The starting design was a helical minibinder of 75 residues that lay across a β-sheet of its target, a thioesterase superfamily protein from Archaeoglobales.

Target sequence: MFHDLFGIEVLEVKDGFARVKAKVKKEFLNIHGTAHGGFIFTLADTAFGLAVNYDSPRMAINVNINFIKPAFEGDELVAEARVEGGGKRVKFCLLRVYRGDDLIAEGTAIAYGIKKV

Starting binder: GTREEEKKDVLREMIAWGKKQNPPLRQFFSAIEKIAKAQGEPTEEEVEAIYREVDKEGSETLDFFYNLLISLLNS

Here is the predicted structure of the unmutated complex.
Amino acid sequence: MFHDLFGIEVLEVKDGFARVKAKVKKEFLNIHGTAHGGFIFTLADTAFGLAVNYDSPRMAINVNINFIKPAFEGDELVAEARVEGGGKRVKFCLLRVYRGDDLIAEGTAIAYGIKKV
Amino acid sequence: GTREEEKKDVLREMIAWGKKQNPPLRQFFSAIEKIAKAQGEPTEEEVEAIYREVDKEGSETLDFFYNLLISLLNS
Repeated sequence: MFHDLFGIEVLEVKDGFARVKAKVKKEFLNIHGTAHGGFIFTLADTAFGLAVNYDSPRMAINVNINFIKPAFEGDELVAEARVEGGGKRVKFCLLRVYRGDDLIAEGTAIAYGIKKV
Repeated sequence: GTREEEKKDVLREMIAWGKKQNPPLRQFFSAIEKIAKAQGEPTEEEVEAIYREVDKEGSETLDFFYNLLISLLNS
């Protein structure tokens, strides 16, 4: 699985909510020596997928992330995804990434139902 | 569905869900619905005007859906 490449650990999964964590490894740094935006995005997206695929399959059709504070090698980041609204087919989701009590990133996502295979 | 069909479906679902909520979401999405029925898709300027009129108390939930709708319209 793609998220296994980043050492992402699942802390909680339930209908419309998920929490995951990962440590910022040296391999995940950008050229400035802080956590790469792609790593932070992947952590949030992993929480998002868990939250919105609980009972039926959905695909992301929109994900937006604002990077608020840098994170550093050795930091433990926690991402949460919470469904804020929607119906059976469409879910509207709030994404947040924390280091302790510090908000590292925040975003929005929309999941759209797909046909089961 | 095409991406344009998916965008229209999402807008319709957001409006349908939102107008069933408590204020300020209900007021916001009821106004958005009127515009959508008249012209298919609201403009960003129209959405912002409604947001400013409705957002009297600084609702985090309204802020979330306002930004999400803007993002959808720009996709």

Every structure and outcome here was predicted computationally, and nobody measured binding.

The binder met the sheet with helices 1 and 4. On helix 1, E6 and D9 sat against target Y112, V10 reached into a hydrophobic patch formed by target V90, F92, I110 and Y112, and E13, M14 and W17 continued over target V90, F92, G85 and G86. On helix 4, F64, F65 and L68 gathered around target F92, while S71 hydrogen-bonded to target N62 and N64. Each step made one swap in the parent, meaning the best design up to that point, and was judged against it.

Step 1, W17K on helix 1, was predicted to impair binding severely. The parent's tryptophan had rested on target G85 and G86, whereas the lysine variant could not be placed on the target with confidence. Glycines leave the backbone exposed, and a flat indole ring can cover such a surface in a way that a thin, charged chain probably cannot.

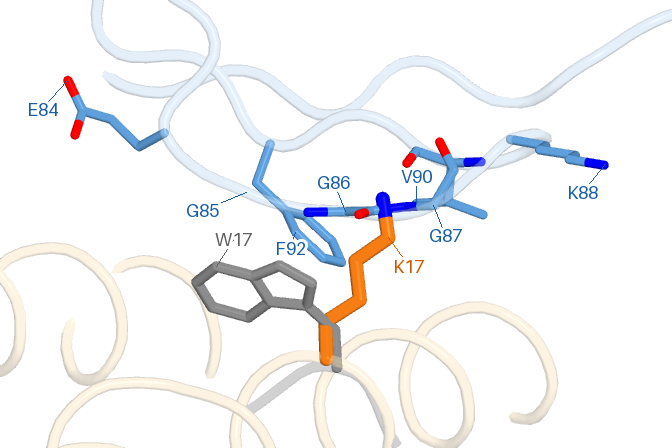
W17K laid onto the parent's pose near target E84, G85, G86 and F92, with the old side chain in gray, the new one in orange and target residues in blue. Each close-up shows one of several predicted models, with close polar atoms joined by dashes; only those that persist from model to model count as bonds in the text.

In step 2, E6I on helix 1 was predicted to improve binding. The glutamate had touched only target Y112. Isoleucine kept that contact and also reached target I61. The likely benefit was that a branched hydrocarbon suited these largely nonpolar neighbours better than a carboxylate, which is costly to strip of water. E6I was carried forward.

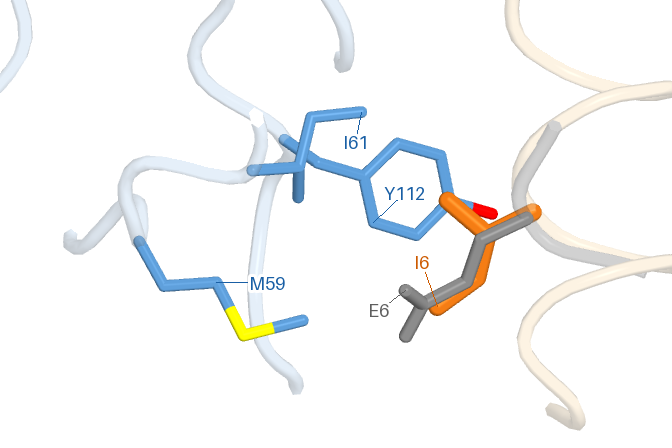
E6I beside target M59, I61 and Y112.

Step 3 put in V10W, a turn further along the helix, and the prediction was impaired binding. Valine had nestled among target V90, F92, I110 and Y112. Tryptophan kept only Y112, to which it also made a hydrogen bond involving backbone.

Elsewhere, binder E13 gained a salt bridge to target R89, and binder F65 and L68 picked up target G85 and T108, respectively. However, binder I6 lost target I61, and binder S71 lost its hydrogen bond to target N64. The ring was probably too large for the space and shifted the interface around it.

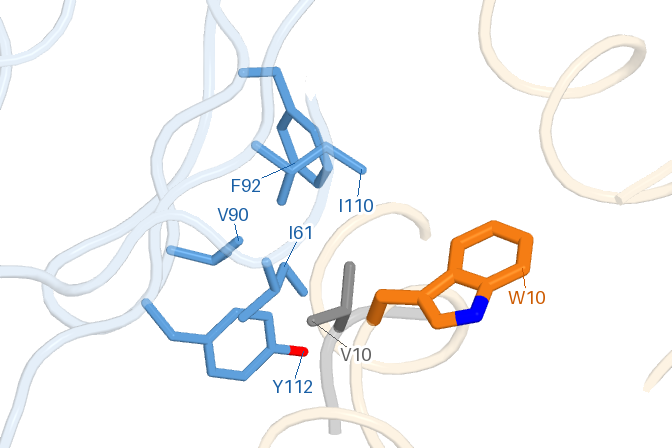
V10W among target I61, V90, F92, I110 and Y112.

Going smaller with V10A in step 4 was also predicted to impair binding. Alanine only grazed target I61, V90 and F92, and binder F64 lost its contact with target F92 as well. Alanine generally favors a helix more than valine does, but that apparently could not make up for leaving the hydrophobic patch underfilled.

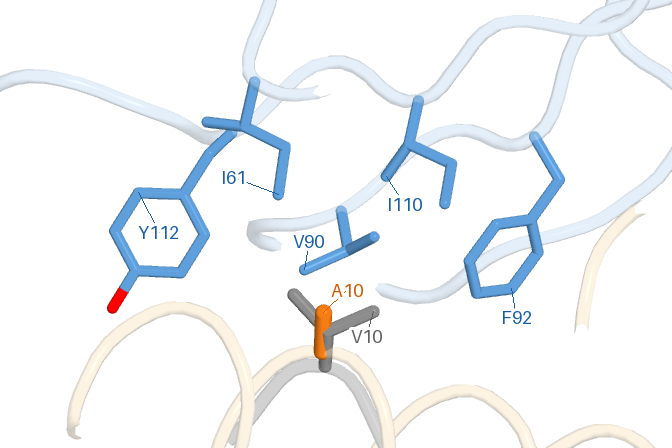
V10A with target I61, V90, F92, I110 and Y112.

Step 5, D9E on helix 1, left predicted binding essentially unchanged. Both acids leaned on target Y112 and hydrogen-bonded to it, and the longer glutamate added a salt bridge to target R89. An ion pair with a loop arginine may gain little once competition from water and the ordering of flexible side chains are paid for. The parent kept D9.

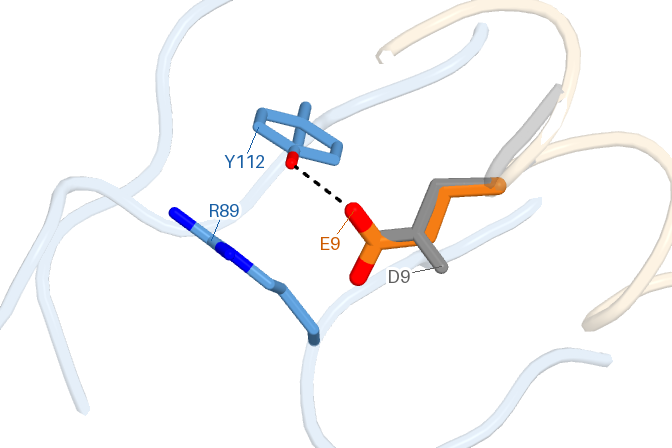
D9E next to target R89 and Y112.

With W17N in step 6, binding was predicted to be badly impaired. In this parent the tryptophan covered target E84, G85 and G86, and with asparagine no reliable bound arrangement emerged. Asparagine is neutral, so lysine's charge could not be the whole story at this position. Loss of the broad ring was a more plausible common cause.

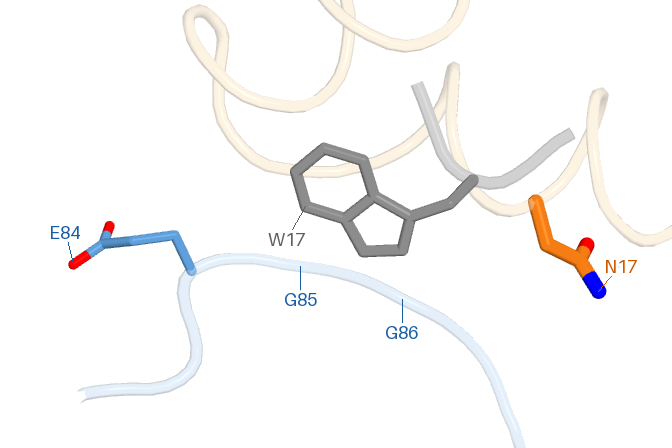
W17N overlaid on the parent's pose at target E84, G85 and G86.

Step 7 made the swap L68F on helix 4, which was predicted to impair binding greatly. Leucine had fitted against target F92 and I110, in the middle of the interface. The phenylalanine variant's placement was too uncertain to read contacts from. Since both residues are hydrophobic, shape was the likelier problem, with a larger, rigid ring perhaps holding the helix off the sheet.

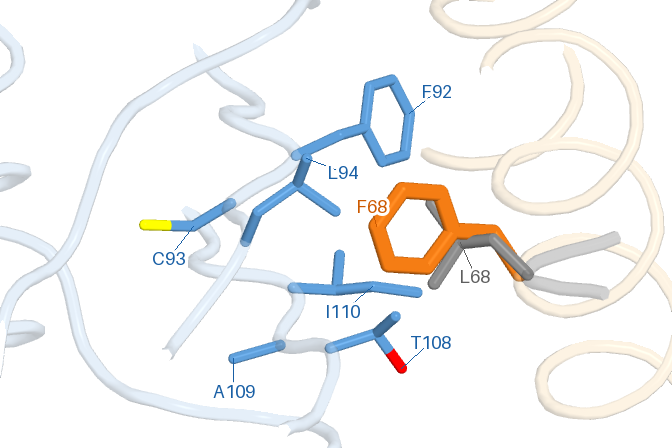
L68F with target F92, L94, T108 and I110.

F65Y, also on helix 4, was step 8 and was predicted to impair binding. Tyrosine preserved the phenylalanine's contacts with target E84 and F92 and added hydrogen bonds to the backbone of target E84 and G85. Binder L68 also gained target T108. Those contacts did not explain the decline, though the new bonds may have failed to repay the cost of taking a hydroxyl out of water.

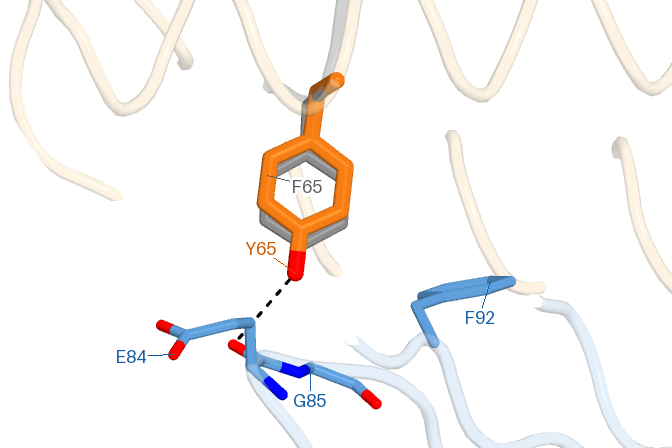
F65Y beside target E84, G85 and F92.

In step 9, the model predicted that V10Y would impair binding. Tyrosine touched target I61, I110 and Y112 but gave up the valine's contacts with target V90 and F92, and binder I6 came away from both target I61 and Y112. Binder D9 and E13 gained salt bridges to target R89, and binder W17 gained a hydrogen bond to the backbone of target G86.

As with tryptophan, new polar contacts seemed a poor trade for a close hydrophobic fit. Taken together, the variants suggested that position 10 needed something near valine's size.

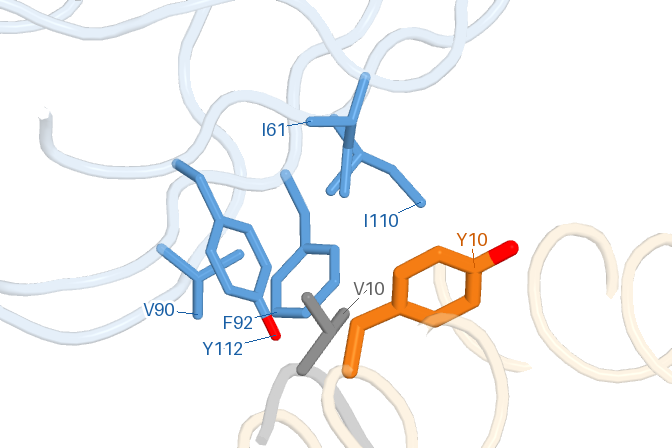
V10Y and target I61, V90, F92, I110 and Y112.

Step 10 was W17L, predicted to impair binding sharply. The tryptophan's cover over target E84, G85 and G86 was removed, and the model gave no trustworthy complex. With charged, polar and aliphatic replacements all faring badly, hydrophobicity alone looked insufficient here. The indole's size and flatness probably mattered, although no other aromatic residue was tried.

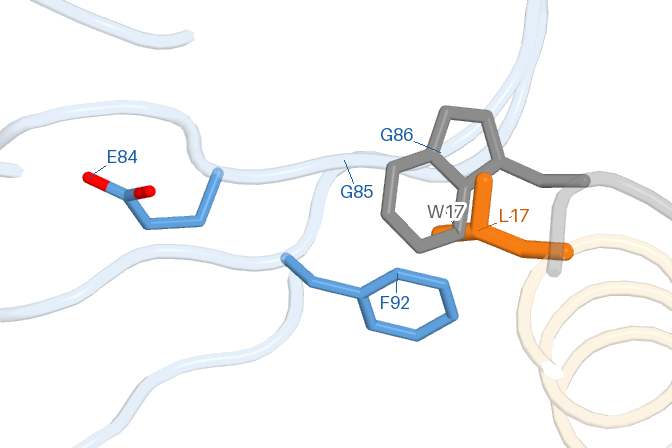
W17L near target E84, G85, G86 and F92.

The swap in step 11, F64Y on helix 4, was predicted to impair binding. Phenylalanine had contacted target E84, F92, C93, L94 and T108. Tyrosine retained all but F92 and formed a hydrogen bond to the backbone of target C93. Accommodating the hydroxyl may have drawn the ring away from F92 while placing a polar group in a mostly nonpolar spot.

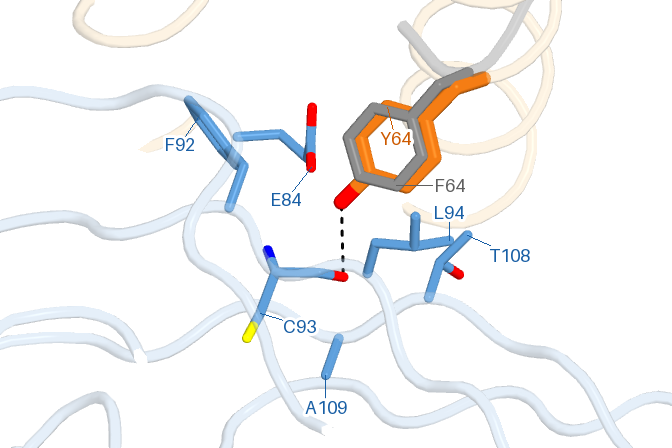
F64Y among target E84, F92, C93, L94 and T108.

At the same position, F64I in step 12 was predicted to improve binding. Of the phenylalanine's partners, isoleucine kept only target E84 and L94. Along the same helix, though, binder E60 formed a salt bridge with target R96, and binder L68 reached target T108.

One reading is that a smaller, still nonpolar side chain let helix 4 settle better than either aromatic ring had. Looking only at the swapped residue's own contacts would have suggested the opposite outcome. F64I joined E6I in the parent.

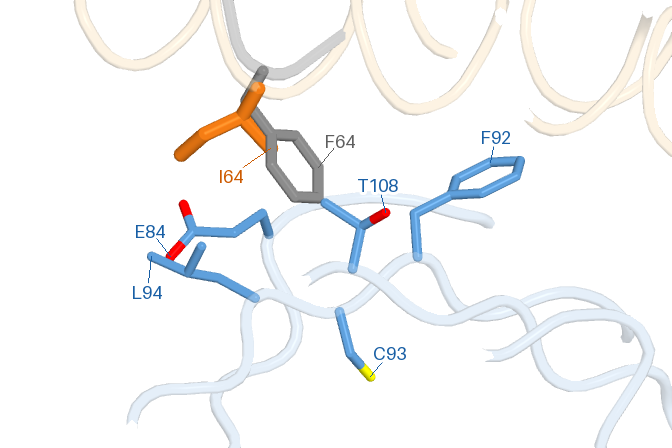
F64I with target E84, F92, C93, L94 and T108.

Step 13 changed the binder's N-terminal loop with G1M, and binding was predicted to improve. Glycine had made no lasting contact with the target, while methionine lay against target Y112, already a partner of binder I6, D9 and V10. The flexible, nonpolar chain probably covered more of that ring without disturbing the helices. The parent now carried G1M, E6I and F64I.

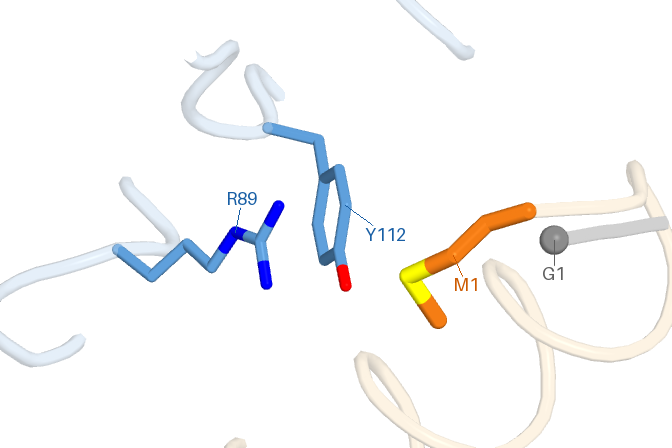
G1M near target R89 and Y112.

L68I in step 14 made no appreciable difference to predicted binding. Isoleucine met target F92, T108 and I110, just as leucine had. Set beside L68F, this suggested that the site tolerated different branching as long as the side chain stayed aliphatic and similar in volume. L68 was retained.

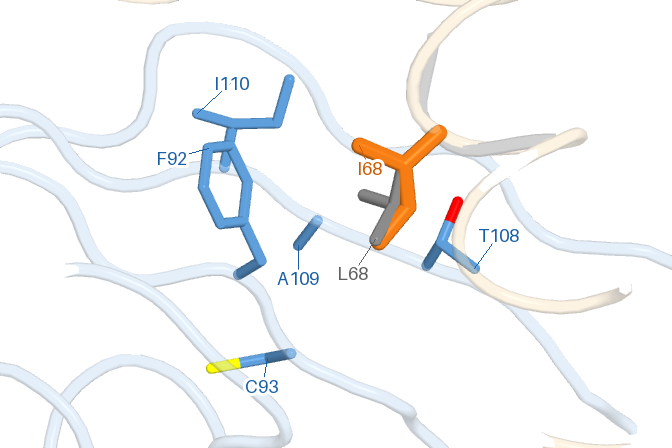
L68I with target F92, T108 and I110.

For step 15, M14E on helix 1, the prediction was heavily impaired binding. Methionine had rested against target F92, and the glutamate variant yielded no dependable binding geometry. The swap would have put a negative charge beside an aromatic ring surrounded by hydrophobic binder residues, where a carboxylate would probably lose water without gaining a partner.

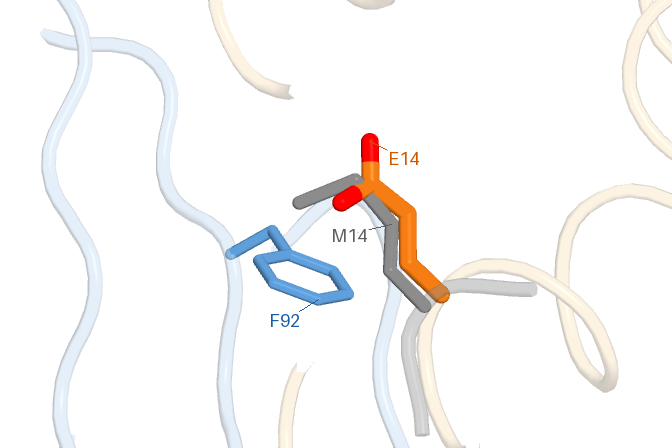
M14E beside target F92.

Step 16, E60Y on helix 4, was predicted to impair binding by a wide margin. The glutamate's salt bridge to target R96 gave way to hydrogen bonds from tyrosine to target R96 and E106, and binder I64 lost touch with target E84. A bulky neutral ring seemed unable to stand in for the charge pair, which may have helped seat this end of the helix.

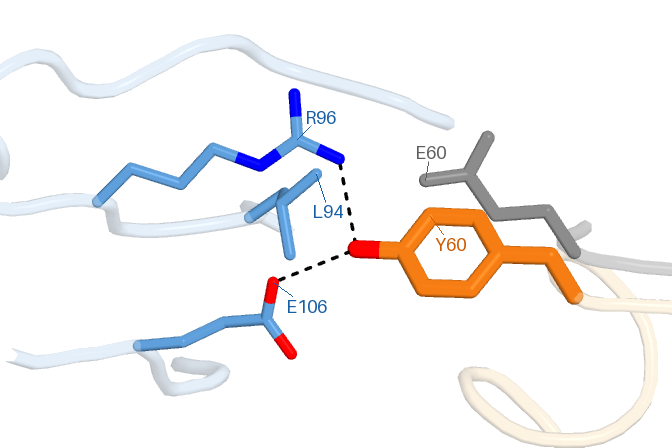
E60Y with target L94, R96 and E106.

In step 17, M14F was predicted to impair binding strongly. Phenylalanine contacted target F92 as methionine had, while binder S71 gained a hydrogen bond to target N62 and binder I64 lost target E84. These modest changes did not account for so large a drop. Considered with M14E, the result hinted that the position needed a side chain both nonpolar and pliable.

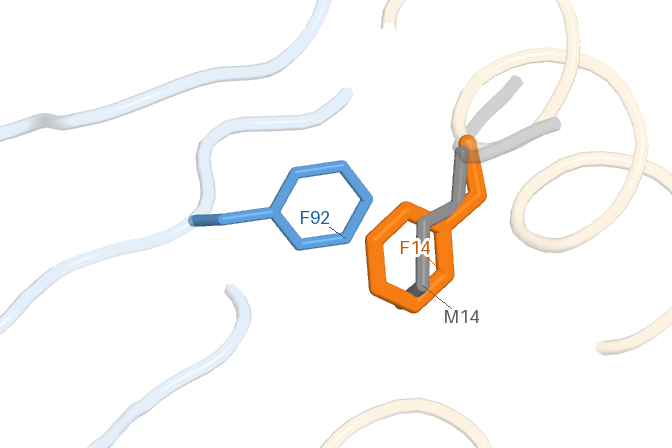
M14F next to target F92.

The best design overall was the one from step 13, carrying G1M, E6I and F64I. It was predicted to bind far better than the starting design, and its interface was modelled with confidence.

Final binder: MTREEIKKDVLREMIAWGKKQNPPLRQFFSAIEKIAKAQGEPTEEEVEAIYREVDKEGSETLDIFYNLLISLLNS

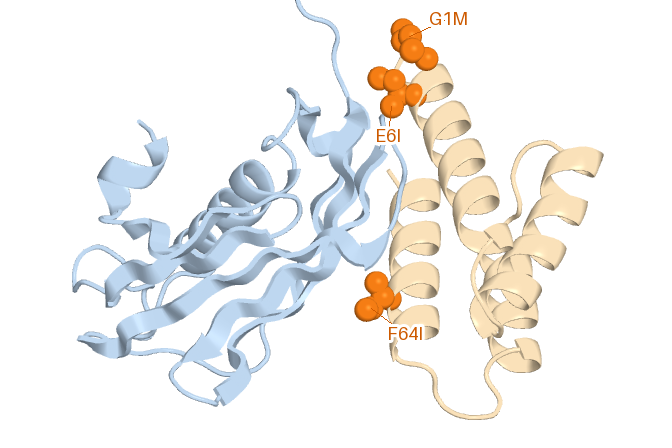
The whole final complex, with the target in pale blue, the binder in pale orange and the side chains that differ from the start as orange spheres.

What the predictions favored against this target was a closely fitted nonpolar surface around target F92 and I110. On the binder, that meant valine at 10, a flexible methionine at 14, phenylalanine at 65 and leucine or isoleucine at 68, with tryptophan at 17 covering target G85 and G86. Binder position 64 did better with isoleucine against target L94 than with either ring. Hydrophobic side chains were also favored at binder positions 1 and 6, both against target Y112 and the latter reaching target I61. Among the binder's polar residues, glutamate at 60 was preferred opposite target R96, and either acid served at 9.

The predictions argued against replacing binder W17, making position 10 much larger or smaller, putting a charge at 14, introducing rings at 14, 60 or 68, and adding hydroxyls to the rings at 64 or 65. Extra hydrogen bonds and salt bridges often appeared in variants with no better predicted binding, so they were a poor reason to accept a swap that disturbed the hydrophobic fit.